Designing a nanobody against a BppU N-terminal domain

A protein surface that mixes acidic and hydrophobic side chains along its β-strands poses an awkward chemical problem. A binder must displace water from the greasy parts without stranding a carboxylate or a backbone amide with no partner. Here the surface belonged to a BppU N-terminal domain-containing protein, possibly just one domain of it, and the binder was a nanobody of 126 residues. All structures and binding effects described below were predicted by computation, and none was measured.

Target sequence: MANYEDIVIKQGTDVAIELELINADGSKKDLTNHSVSAMMKRRYQDSANDPMTQAFNSVVVTPPTDGIVTLSLTNTQTDALTTRGRYLYDVELSYTDSAGNSIISRVVEGQIEVSPSVTK

Starting nanobody: QVQLQESGGGLVMTGGSLRLSCAVSGRTDKIKYMAWFRQAPGKEREFVSGMRVSTGYTYSADSVKDRFTISRDKTKNTVYLQMNSLKPEDTAVYYCAASPSSRISIFTNDDVYDYWGQGTQVTVSS

Residues are numbered sequentially along each chain, not by an antibody scheme. Each candidate was made from the best design so far, called the parent sequence, and compared with it. Changes were always in the nanobody, whose three binding loops are CDR1, CDR2 and CDR3. The model could not place the starting design on the target with confidence.

Candidate 1. Changing Ile106 to Leu in CDR3 made predicted binding weaker. The two residues are isomers, but isoleucine branches next to the backbone and favors an extended chain more than leucine does. That preference may have mattered, although neither complex was modelled reliably enough to tell. The parent sequence was kept.

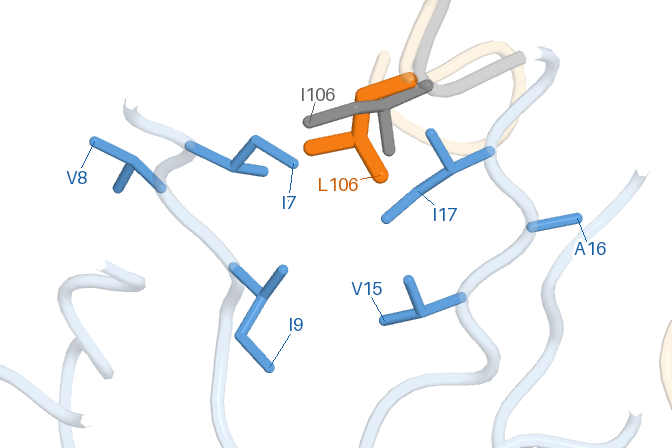
Ile106 to Leu near target Ile7, Val15 and Ile17, with the old side chain in gray, the new one in orange and target residues in blue. Only one of the repeated predictions is pictured each time, with dashes for its possible hydrogen bonds; the description keeps to bonds found in a majority of the models.

Candidate 2. With Tyr33 changed to Asn in CDR1, the nanobody was predicted to bind worse. A large aromatic side chain had given way to a short amide with less reach and less surface. The placement remained uncertain, so no particular contact could be blamed, and the change was dropped.

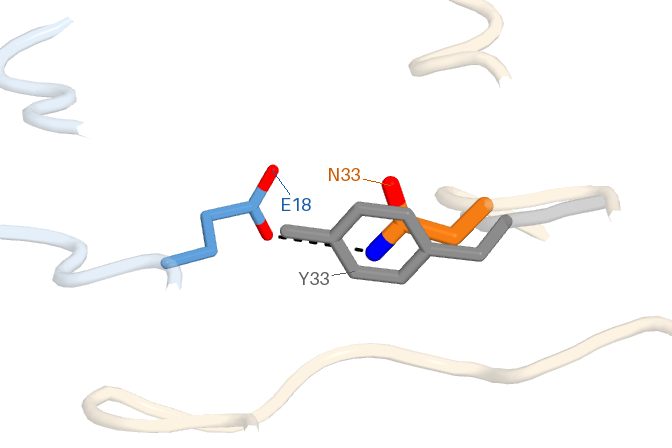
Tyr33 to Asn, shown with target Glu18.

Candidate 3. Arg103 to Lys, in CDR3, left computed binding about where it was. The swap preserved a long, positively charged side chain while replacing its guanidinium group with an amine. There was still no dependable binding geometry to interpret, and Arg103 stayed.

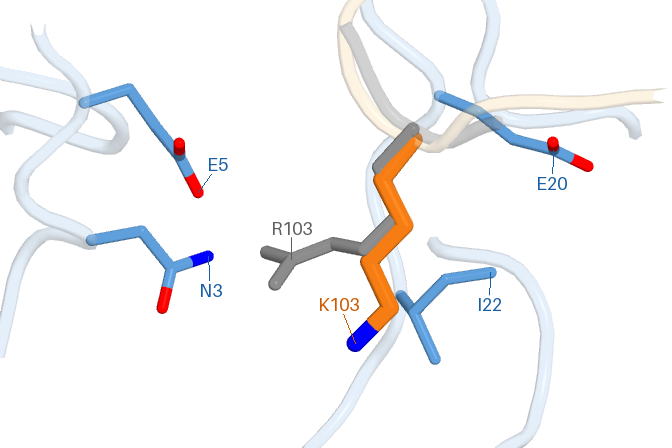
Arg103 to Lys, shown with target Asn3, Glu5, Glu20 and Ile22.

Candidate 4. Arg52 to Gln in CDR2 was combined with Ser105 to Tyr in CDR3, and computed binding went down. One change removed a positive charge and the other put a bulky ring in place of a small hydroxyl. With both made together and no trustworthy complex, their effects could not be separated. Neither was carried forward.

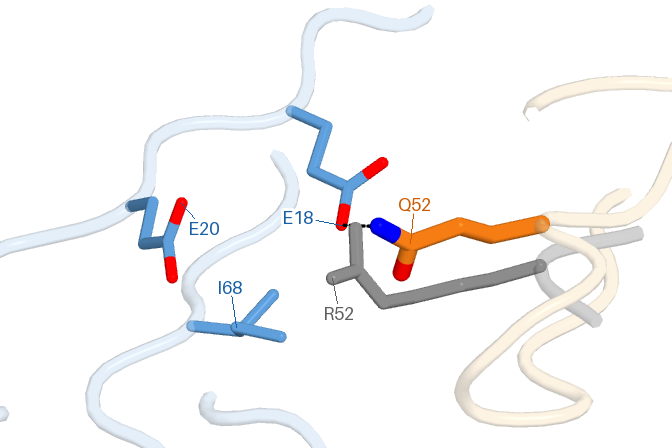
Arg52 to Gln, shown with target Glu18, Glu20 and Ile68.

Candidate 5. Changing Tyr33 to Glu gave a nanobody that was less likely to bind, by the model. An added carboxylate could be unwelcome against an acidic target, but the unsettled docking offered no direct evidence for this. As with asparagine, the ring had also been lost. The parent sequence retained Tyr33.

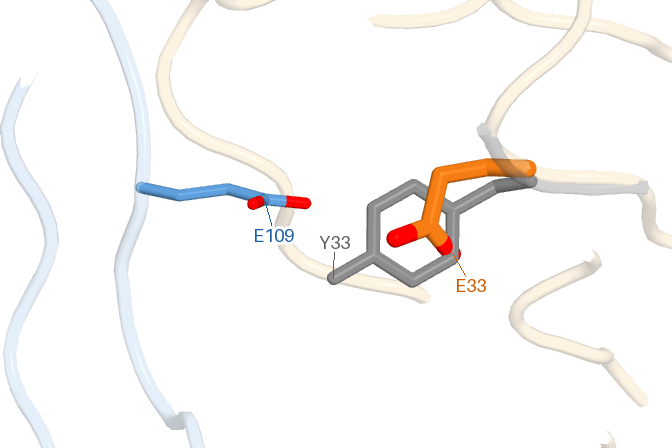
Tyr33 to Glu, with the old binder laid onto the new pose and target Glu109 drawn.

Candidate 6. Lys32 to Ala in CDR1, together with Tyr57 to Leu in CDR2, made little difference to predicted binding. The pair removed a charge and an aromatic ring, yet the model still found no convincing placement. A tie between two uncertain complexes said little about either position, and both changes were set aside.

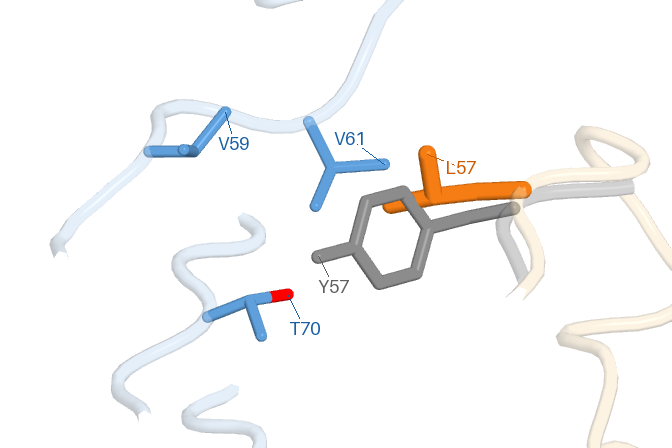
Tyr57 to Leu, shown with target Val59, Val61 and Thr70.

Candidate 7. When Ile104 was changed to Met in CDR3, predicted binding became stronger. The model now placed the nanobody confidently, with Met104 lying against the target's Glu5, Ile7, Ile17 and Leu19. Methionine is longer than isoleucine, unbranched and flexible, which probably let it settle into this largely hydrophobic patch. This candidate became the parent sequence.

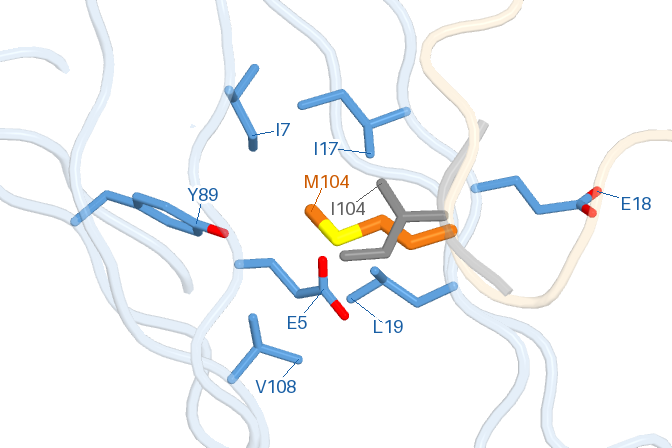
Ile104 to Met among target Glu5, Ile7, Ile17, Leu19 and Tyr89.

Candidate 8. Changing Arg103 to Gly left predicted binding essentially unchanged. Arginine had touched the target's Ile22, and its main chain had hydrogen-bonded to the main chain of target Glu20. Glycine gave up the Ile22 contact but preserved the bond, suggesting that the backbone mattered more here than the side chain. The parent sequence stayed as it was.

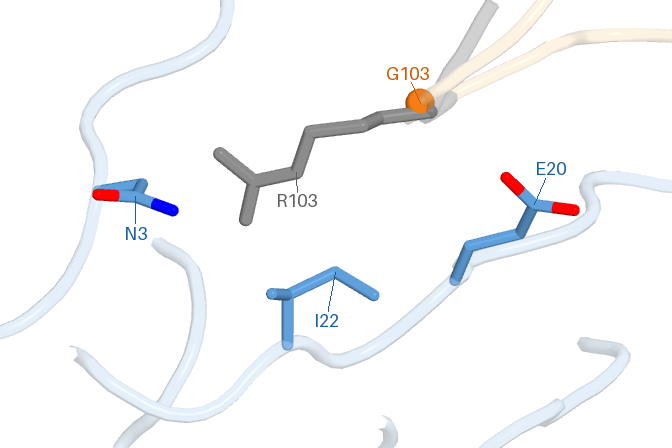
Arg103 to Gly, shown with target Asn3, Glu20 and Ile22.

Candidate 9. Arg103 to Gly was paired with Ile106 to Val, and the nanobody was predicted to bind better. Gly103 again lost target Ile22 and held the main-chain bond to target Glu20, but its backbone now made an additional hydrogen bond to that glutamate. Val106 rested against the target's Ile7 and Ile17, as isoleucine had. Since glycine alone had been neutral, the gain presumably came from valine or from the combination. Valine keeps the branch next to the backbone that leucine lacked, and its smaller size may have let the loop sit more snugly. Both changes were carried forward.

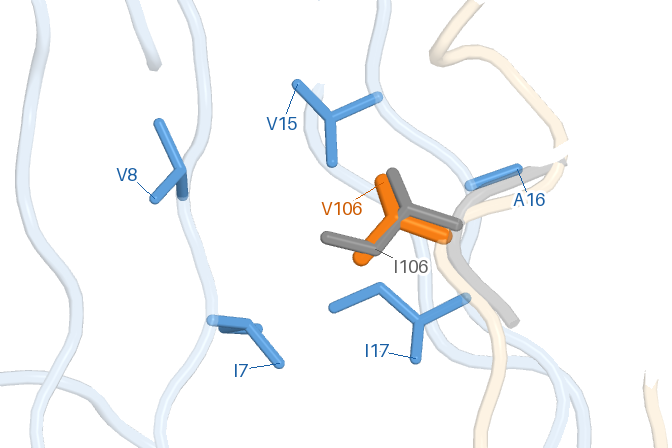
Ile106 to Val, shown with target Ile7, Val15 and Ile17.

Candidate 10. Computed binding went up with Ser105 changed to Val. Both residues made the same backbone-to-backbone hydrogen bond with the target's Glu18, so the contacts alone did not explain the gain. This part of CDR3 ran alongside a target strand, and valine's strong preference for β-structure may have steadied it in the pairing conformation. Val105 joined the parent sequence.

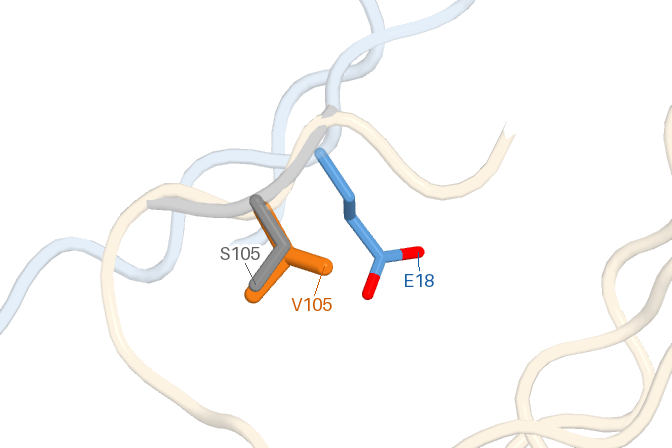
Ser105 to Val, shown with target Glu18.

Candidate 11. Tyr33 to His made the nanobody more likely to bind, by the model. Like tyrosine, histidine leaned against the target's Glu18 and hydrogen-bonded to it, while nanobody Arg52 lost a packing contact with target Glu20. No new contact accounted for the improvement. A compact ring that can donate a hydrogen bond, and sometimes carries a positive charge, may have suited the carboxylate better than tyrosine, asparagine or glutamate did. His33 was kept.

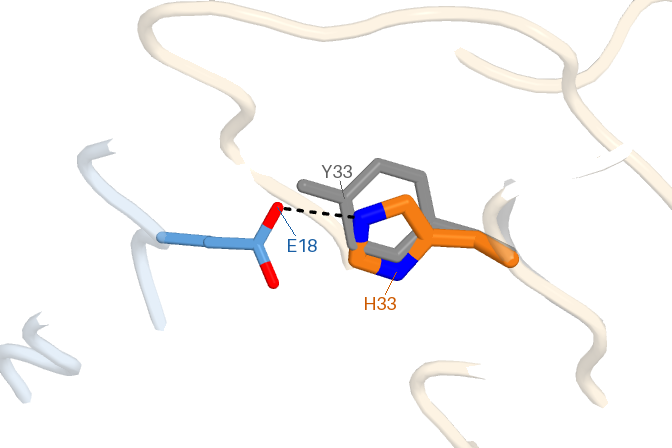
Tyr33 to His, shown with target Glu18.

Candidate 12. Predicted binding was weaker after Tyr57 was changed to Trp. Tryptophan covered the same target residues, Val61 and Thr70, but neighboring contacts shifted. Nanobody Thr55 came away from target Val61 and nanobody Phe107 from target Thr70, while nanobody Arg52 gained a contact with target Ile68. The larger ring seemed to have crowded its neighbors off the surface, and Tyr57 was retained.

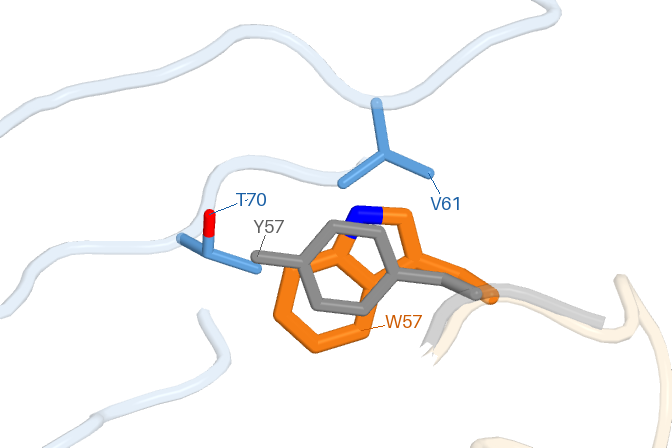
Tyr57 to Trp, shown with target Val61 and Thr70.

Candidate 13. Changing Asn109 to Asp in CDR3 had no clear effect on computed binding. Asparagine had hydrogen-bonded to the backbone of target Val8, whereas aspartate, which lacks the amide donor, made no lasting contact with the target. That bond apparently contributed little, or its loss was offset in a way the contacts did not show. The change was not adopted.

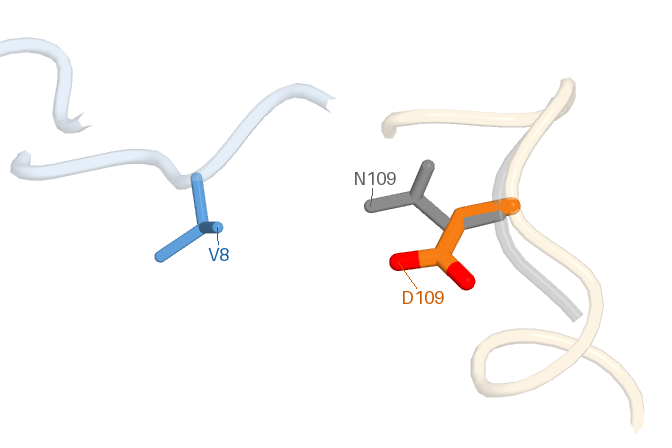
Asn109 to Asp, shown with target Val8.

Candidate 14. With Thr55 changed to Gly in CDR2 and Gly103 to Ser in CDR3, the nanobody was predicted to bind worse. Position 55 lost its contact with target Val61. Ser103 kept the main-chain pairing with target Glu20 but not the additional bond that glycine had made. Elsewhere, nanobody Arg52 met target Ile68 and nanobody Asp110 formed a salt bridge with target Lys10, evidently without making up the difference. Either change could have been responsible, and both were discarded.

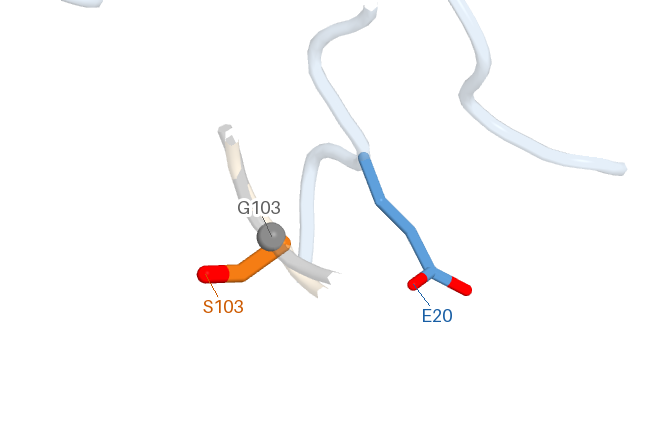
Gly103 to Ser, shown with target Glu20.

Candidate 15. Phe107 to Ile, in CDR3, left the nanobody about as likely to bind, by the model. Phenylalanine had spread across the target's Ala16, Ile17, Glu18 and Thr70. Isoleucine touched only Ala16 but preserved the main-chain hydrogen bond to it. Backbone pairing and a hydrophobic side chain therefore seemed sufficient here. Phe107 remained in the parent sequence.

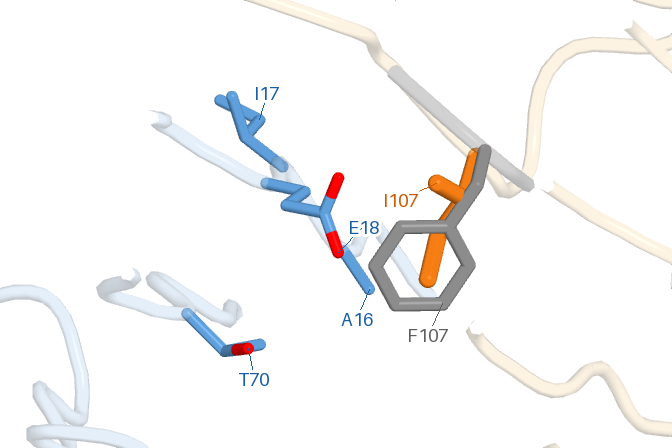
Phe107 to Ile, shown with target Ala16, Ile17, Glu18 and Thr70.

Candidate 16. When His33 was changed to Arg, predicted binding held roughly level. A salt bridge to target Glu18 replaced histidine's hydrogen bond and close packing with that residue. The charge attraction may have been balanced by the lost packing and the cost of ordering a long, flexible side chain. His33 stayed.

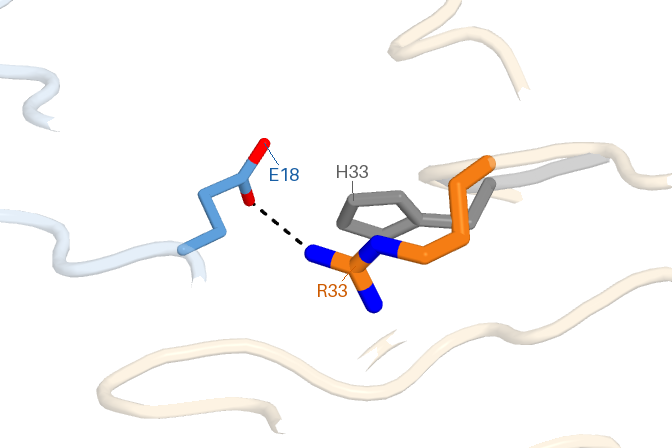
His33 to Arg, shown with target Glu18.

The best design overall was candidate 11, which carried Tyr33 to His, Arg103 to Gly, Ile104 to Met, Ser105 to Val and Ile106 to Val. It was predicted to bind far better than the starting nanobody, and its interface was modelled with confidence.

Final nanobody: QVQLQESGGGLVMTGGSLRLSCAVSGRTDKIKHMAWFRQAPGKEREFVSGMRVSTGYTYSADSVKDRFTISRDKTKNTVYLQMNSLKPEDTAVYYCAASPSSGMVVFTNDDVYDYWGQGTQVTVSS

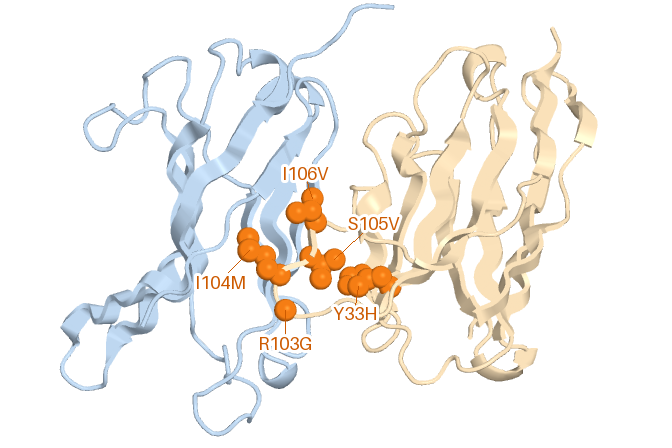
The whole final complex, with the target in pale blue, the nanobody in pale orange and the side chains that differ from the start as orange spheres.

Above all, the predictions favored a CDR3 that paired with the target like an extra β-strand, with nanobody residues 103, 105 and 107 bonding through their backbones to target Glu20, Glu18 and Ala16. They favored valine at 105 and, alongside Gly103, at 106, while phenylalanine and isoleucine both served at 107. Position 104 did best with flexible, hydrophobic methionine, which in the final model reached the target's Ile7, Ile17, Leu19 and Tyr89.

Around this core, the predictions favored histidine or arginine at nanobody position 33 to meet target Glu18. The final model also had nanobody Arg52 forming salt bridges with target Glu18 and Glu20, Thr55 and Tyr57 covering target Val61, and framework Glu44 pairing with target Lys10, though the separate worth of these contacts was not established. The predictions argued against tryptophan at 57, glycine at 55 combined with serine at 103 and, on less certain structural evidence, asparagine or glutamate at 33, leucine at 106, and glutamine at 52 combined with tyrosine at 105.